# Fitting a Minibinder to Exopolyphosphatase

How can one small protein satisfy an exposed strand edge, a stretch of hydrophobic side chains and the charges scattered around them? That is the problem posed by this site on exopolyphosphatase / guanosine-5'-triphosphate,3'-diphosphate pyrophosphatase. The 70-residue starting binder meets it mainly with its third strand and second helix. Every structure and binding verdict here comes from computation, not experiment.

Target sequence: MTEKTLNLAAIDIGSNAARLLIKSLSEEKDGIHFSKLLFLRIPLRLGMDVFSSGKISDEKKSHFVHTMQAFAHLMKAYNVQCYKACATSAMREAKNNREVLELARQKSKLKLELISGEEESRIIYENHLNLLQLKGHFLFVDVGGGSTEIALMMDGIKIANASYNVGAIRLLKENADGEELKKMEKELREITQECSNLTIIGSGGNIGKIYRIVSKSRKDDDVIPIETLEKFYQKIRKMEIEERMRLYDLKSDRADVIEPAAKIFLRIAKCSGAKQILVPNLGLTDGLISELGRQYFRKGGDLF

Starting binder: MMELLSIREERDGDYVYVYMRLRDKRTGKTARVKVKFDREEFDEMPRSQLRQIAEFYMVDAQQFFEALRR

Predicted structure:
Amino acid sequence: MTEKTLNLAAIDIGSNAARLLIKSLSEEKDGIHFSKLLFLRIPLRLGMDVFSSGKISDEKKSHFVHTMQAFAHLMKAYNVQCYKACATSAMREAKNNREVLELARQKSKLKLELISGEEESRIIYENHLNLLQLKGHFLFVDVGGGSTEIALMMDGIKIANASYNVGAIRLLKENADGEELKKMEKELREITQECSNLTIIGSGGNIGKIYRIVSKSRKDDDVIPIETLEKFYQKIRKMEIEERMRLYDLKSDRADVIEPAAKIFLRIAKCSGAKQILVPNLGLTDGLISELGRQYFRKGGDLF
Amino acid sequence: MMELLSIREERDGDYVYVYMRLRDKRTGKTARVKVKFDREEFDEMPRSQLRQIAEFYMVDAQQFFEALRR
């Protein structure tokens, strides 16, 4: 075997699911081979506890610890050289987060890091910055289970970024802070009032799935018109969960949150004036791995 | 900056391999990038989204090629 390989992992501990992504970079003669070795999504649904009682239950704590141990073992089996493991909004807010994280760190030996909404936003939008020719006005929006991260870009320059405790699980639990949603809408209206022809760049598993559902074929124009998203929203809100699962091939833990996720995007579009959403289908774990790769090579690392 | 010269796909069982040939605009040298996709994921992907993903890998490839040439 003359091929040199670098295996990188990212763990995203979100409000609805924990995710493990393992990617391989292997060196060829004058090229690079990228391969996704493993992607796992474990629906821990930590937000279901945290956004109601404020704590992670003993049952979910146990499942979380087992999941982190499993991820650690898989990373060993795949010979992962570098990884980053980040916990976001539900873990940030859990009253018992210190106890839960410390136990998981001890049992898994993983360096589990809490990251701020601002840092989460940065990792996500920096992933997209070089993909899009950024002439024009773009609002990056990542709707998660517990929080929504935004960044406003005008002609390639970051104007503003923020994180709000508005998320699909929060709305589902009916414990969403209506004042937080109003705050987000007010601030978005203020920062976008100078924008023209604003396009939302949508991120997150729910908008990615919506896009695949509403895109009937491969087209030259890959945006979701806001009118199309509104029609989708009105249709799904009339469906029972089981019907959504059958019709759109959704797992149960997505079938319930896809509706409030659509609602959040629609509210953002209305207050910002955006008429369309572009969905590149890249998320936090993709950003973490890209950042890891850059850091690894900058420090003089090499492929084996 | 990397420039995309060609892109092609090859289906193999449950996977699709996307082959890209790139040119480094600074040096004029060419390079190859191969990306493995799950076939179902690839088949559901709109063509413009495939283009965006290819550009993502072009940026990563540029950074990694520069590091690998040290």

Each candidate makes swaps in the current lead, the best binder so far.

## 1. E41D, F64L

Can two smaller side chains do the same jobs? Binder Glu41, in the first helix, forms a salt bridge with target Lys36. Binder Phe64, in the second, nestles among target Leu25, Ile32, Phe34, Gly293 and Phe297.

Predicted binding is weaker. The candidate cannot be placed reliably on the target; lost reach at either position is a possible cause.

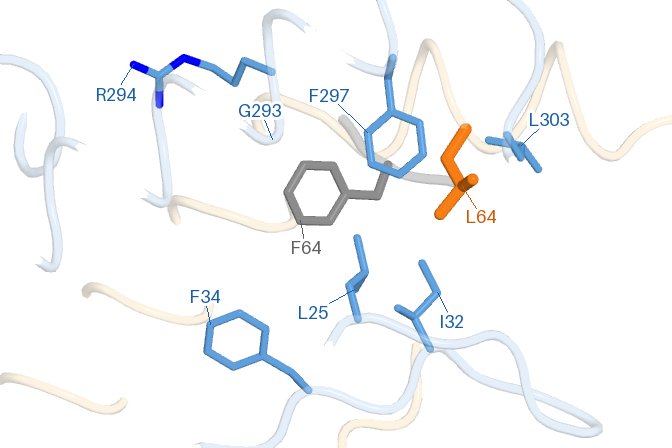
F64L, with the old side chain gray and the new one orange, beside target Leu25, Ile32, Phe34 and Phe297 in blue. Only one of the repeated predictions is pictured each time, with dashes for its possible hydrogen bonds; the discussion ignores those that don't recur across predictions.

## 2. E41L, F42I, F56M

What do aliphatic replacements offer? Binder Glu41 pairs with target Lys36, the backbone of neighboring Phe42 hydrogen-bonds to target Arg218, and second-helix Phe56 rests on target Leu282.

This candidate is inferior by the score, and its placement is uncertain. Leucine cannot form the salt bridge, though any of the swaps could be responsible.

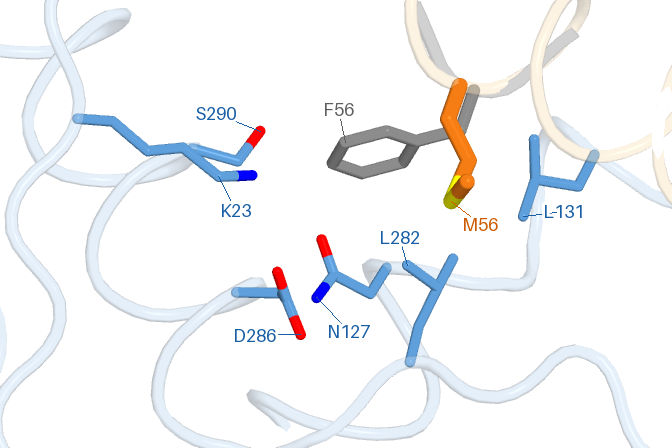
F56M, overlaid on the earlier pose, near target Asn127, Leu131, Leu282 and Ser290.

## 3. P46E, R47M, R51P, Q52L

How does the start of the second helix respond to change? Binder Pro46, in the preceding loop, touches target Tyr211 and Ser215. Within the helix, Arg47 meets target Arg218, Arg51 grazes target Asp222, and Gln52 lies against target Leu278 and Pro280.

The design is predicted to bind more weakly, with no dependable arrangement to inspect. Proline lacks a backbone amide hydrogen, so R51P may disrupt the helix.

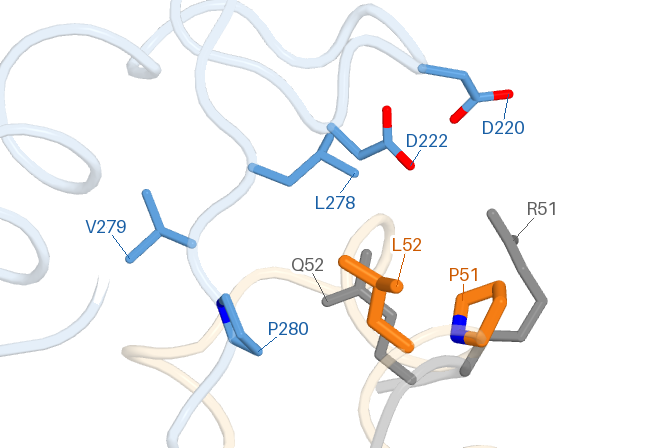
Q52L and R51P beside target Asp222, Leu278 and Pro280.

## 4. V59Q

Does a polar partner call for a polar side chain? Binder Val59, midway along the second helix, leans on target Asn130.

Predicted binding is about the same, so the starting design remains the current lead. Glutamine adds a hydrogen bond to Asn130, perhaps offset by packing lost elsewhere against target His33 and Phe34.

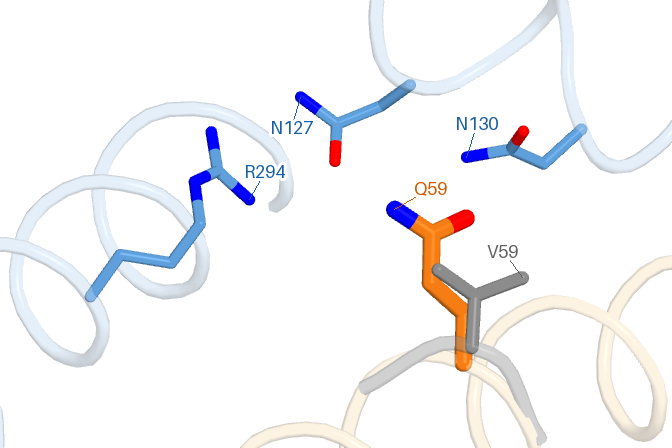
V59Q with target Asn127, Asn130 and Arg294.

## 5. V33P, Y57F, D60E, Q63N

What happens when the surroundings of target Phe34 change? Binder Val33, on the strand, and helical Tyr57 and Asp60 all touch that ring. Asp60 also hydrogen-bonds to target Ser290, while binder Gln63 contacts target Arg294.

By the score, the result is inferior. Its contacts cannot be trusted, but proline plausibly distorts the strand that pairs with the target.

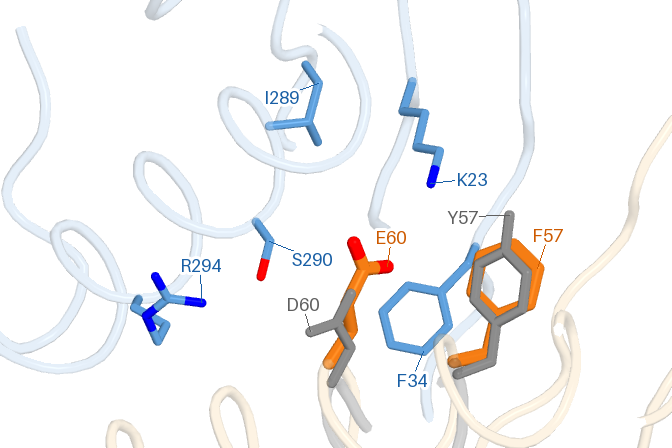
D60E and Y57F near target Lys23, Phe34 and Ser290.

## 6. K34R, F56M, A61E

How do these strand and helix swaps combine? Binder Lys34 makes backbone hydrogen bonds with target Ile32 and Phe34, touches His33 and forms a salt bridge with Glu28. Binder Phe56 contacts target Leu282, and binder Ala61 skims target Ile32 and Phe34.

Weaker binding is predicted, without a clear docking geometry. Glutamate at 61 may push a charge against hydrophobic surface, although its effect is not isolated.

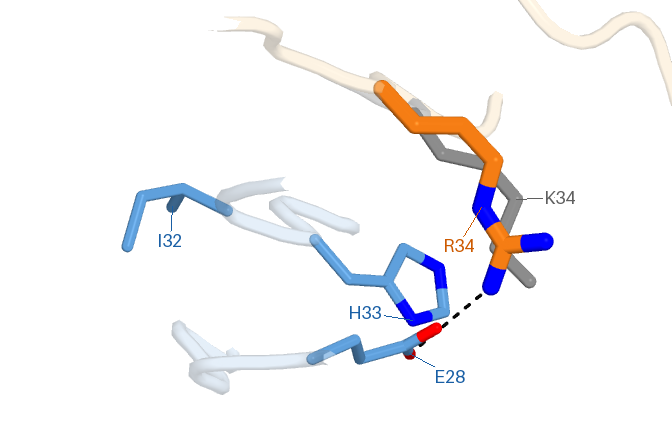
K34R beside target Glu28, Ile32 and His33.

## 7. Q52F

What does a ring do in place of an amide? Binder Gln52 sits against target Leu278 and Pro280.

The candidate is predicted to bind more tightly and becomes the current lead. Phe52 keeps both contacts and reaches target Leu131, while binder Glu55 gains a hydrogen bond to target Asn130. The ring probably covers this nonpolar patch better than a polar amide does.

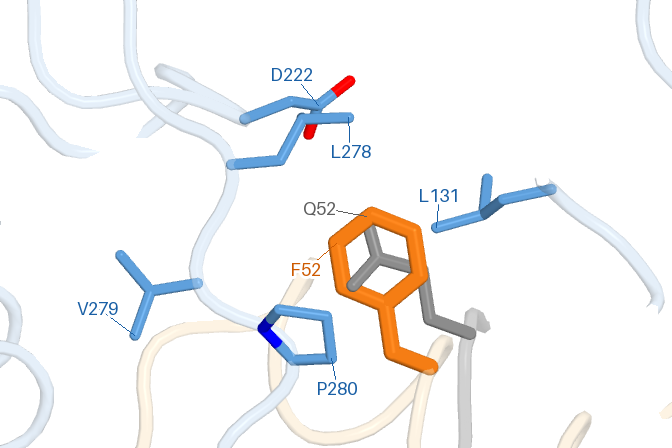
Q52F among target Leu131, Leu278 and Pro280.

## 8. K34R, E44D, P46S

Do swaps that preserve charge matter? Binder Lys34 pairs with the target strand and Glu28. First-helix Glu44 brushes target Arg212, and binder Pro46 touches target Tyr211, Arg212 and Ser215.

Predicted binding is stronger, and all three swaps carry forward. Arg34 retains the backbone pairing and trades the salt bridge for a hydrogen bond to target His33. Asp44 settles against target Arg212, and Ser46 hydrogen-bonds to target Tyr211. These gains may outweigh hydrogen bonds lost by binder Ser48 and Glu55.

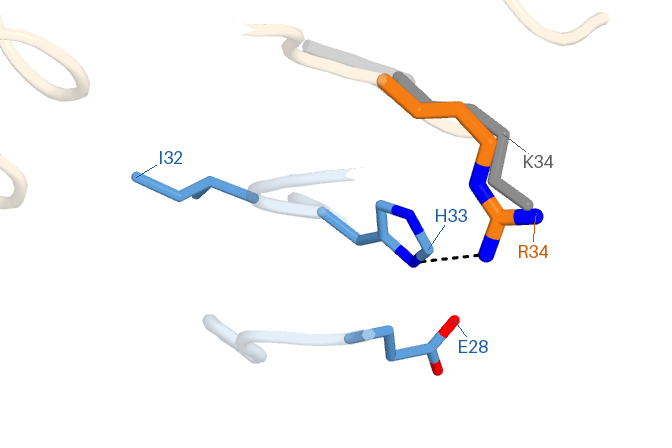
K34R with target Glu28, Ile32 and His33.

## 9. D43E, D44E, R47E, F64L

How do three glutamates and a leucine fare? The backbone of binder Asp43 bonds to target Arg218, binder Asp44 touches target Arg212, and binder Arg47 grazes target Arg218 and Asp222. Binder Phe64 contacts target Leu25 and Phe297.

The combination is inferior by the score and is dropped. None of the new glutamates holds a lasting target contact, whereas Leu64 still reaches the hydrophobic patch. The loss may therefore arise around the loop, though leucine is not cleared.

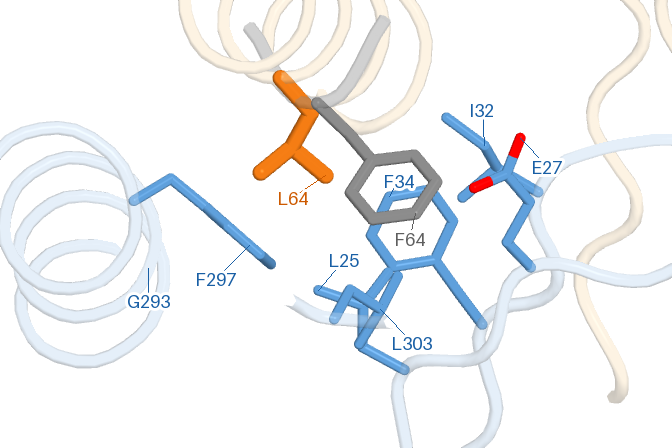
F64L among target Leu25, Ile32, Phe34 and Phe297.

## 10. S46P, S48G, F64Y

What if two hydroxyls go and another appears? Binder Ser46 hydrogen-bonds to target Tyr211, and binder Ser48 to the backbone of target Asp222. Binder Phe64 rests on target Leu25 and Phe297.

The score is essentially level, and the current lead stands. Tyr64 adds contacts with target Ile32, Phe34 and Gly293, but both serine hydrogen bonds disappear. Gains and losses may cancel.

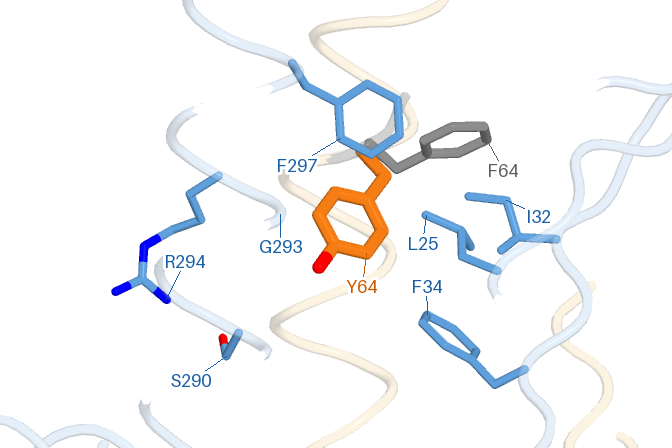
F64Y beside target Leu25, Ile32, Phe34 and Phe297.

## 11. E55A, F56Q, F64Y, L68Q

What follows from redistributing polarity along the second helix? Binder Glu55 touches target Asn130, and binder Phe56 meets target Asn127, Leu282, Asp286 and Ser290. Farther along, Phe64 contacts target Leu25 and Phe297, while Leu68 skims target Glu27 and Asp302.

This candidate is superior by the score and becomes the current lead. Gln56 hydrogen-bonds to target Asn127 and Ser290, and joins Ala55 against target Leu131. Tyr64 keeps its hydrophobic partners and hydrogen-bonds to target Glu27; Gln68 stays peripheral. Binder Asp44 gains a salt bridge with target Arg212, although binder Ser46 and Ser48 lose hydrogen bonds. Better polar matching probably helps, but the credit belongs to the set.

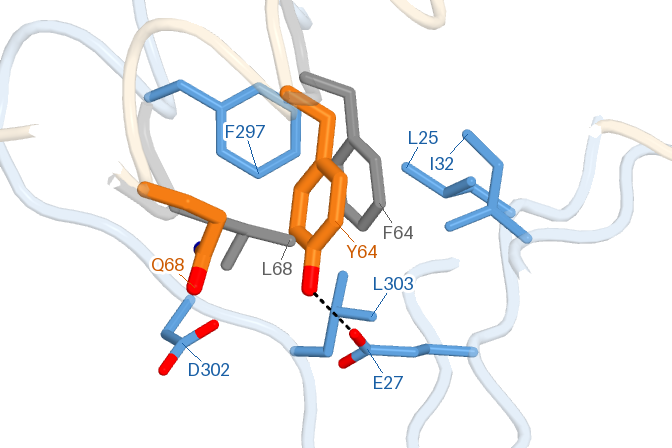
F64Y and L68Q near target Leu25, Glu27, Phe297 and Asp302.

## 12. D44F, R47S, A61Q

Can bulk be shifted among these positions? Binder Asp44 pairs with target Arg212, binder Arg47 lies along target Lys219, and binder Ala61 touches target Phe34.

Predicted binding is far weaker, and no reliable complex emerges. Losing the acid beside the target's arginines, or crowding Phe34 with glutamine, could explain the drop.

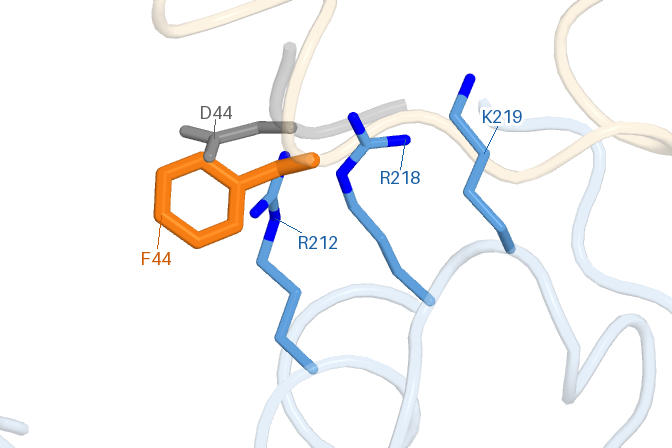
D44F near target Arg212, Arg218 and Lys219.

## 13. F42Y, Q63D

What do an extra hydroxyl and an acid contribute? Binder Phe42 has no persistent target partner, while binder Gln63 touches target Arg294 and hydrogen-bonds to its backbone.

The design is predicted to bind more tightly, and both swaps are kept. Asp63 forms a salt bridge with Arg294, while Tyr42 remains unengaged. Charge pairing is the likelier cause, though an indirect effect of tyrosine is possible.

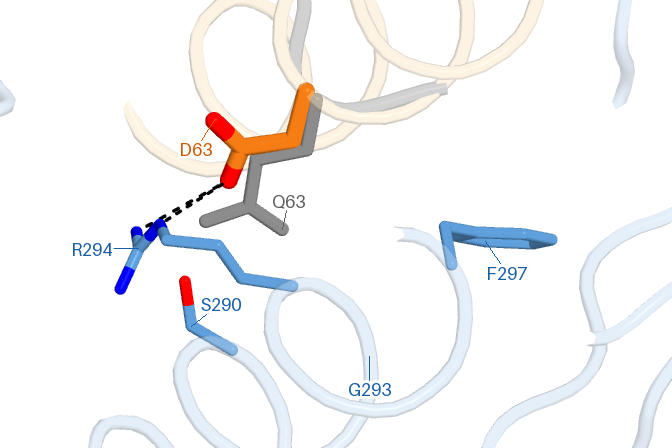
Q63D beside target Ser290, Arg294 and Phe297.

## 14. R34Y, S46E, A55E, Y57W

Is there room for large rings and more acids? Binder Arg34 pairs with the target strand, bonds to its His33 and, in this lead, forms a salt bridge with its Glu28. Binder Ser46 hydrogen-bonds to target Tyr211 again, binder Ala55 touches target Leu131, and binder Tyr57 meets target Lys23 and Phe34.

The candidate is far inferior by the score, with its position on the target unresolved. Tyrosine cannot replace arginine's charge, and the other swaps add bulk that may not fit.

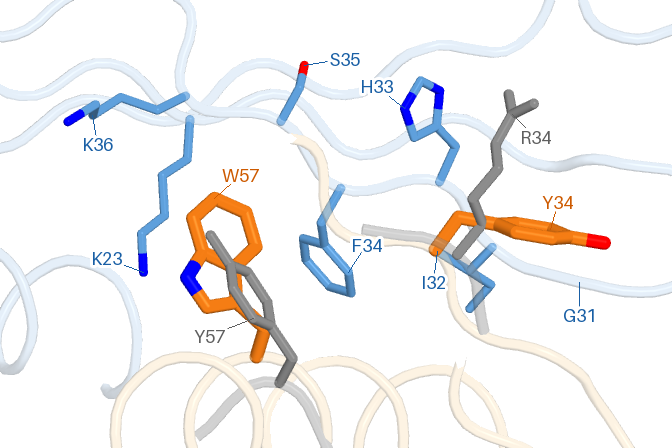
R34Y and Y57W near target Lys23, His33 and Phe34.

## The resulting design

Candidate 13 is the overall best, with predicted binding far stronger than at the start. It carries K34R, F42Y, E44D, P46S, Q52F, E55A, F56Q, Q63D, F64Y and L68Q.

Final binder: MMELLSIREERDGDYVYVYMRLRDKRTGKTARVRVKFDREEYDDMSRSQLRFIAAQYMVDAQDYFEAQRR

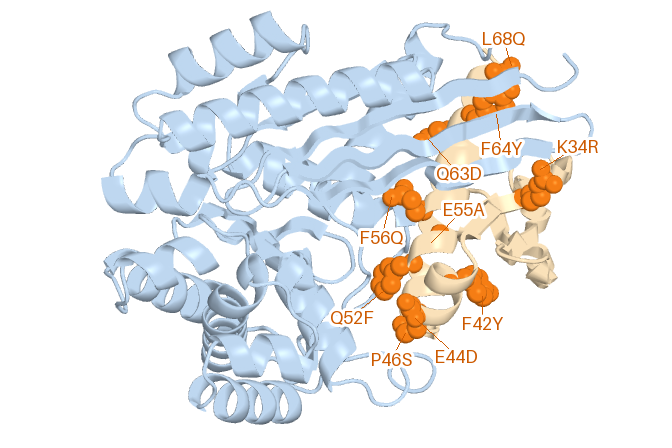
The final complex, with the target pale blue, the binder pale orange and side chains that differ from the start as orange spheres.

## What this target wants

The predictions favor a binder whose strand residues 32 to 36 pair with the backbone of target Ile32 and Phe34. On the second helix, they favor phenylalanine at 52 against the nonpolar patch around target Pro280, the only gain traced to a single swap.

Combined swaps support a small residue at binder position 55, an amide at 56 for target Asn127 and Ser290, and tyrosine at 64 spanning target Leu25, Phe297 and Glu27. They also support aspartate at 63 facing target Arg294, aspartate at 44 near target Arg212 and Arg218, serine at 46 beside target Tyr211, and a positive side chain at 34.

More tentatively, the predictions disfavor proline within the pairing strand or second helix, larger polar residues at binder position 61, and hydrophobic replacements for the acids at 41 and 44.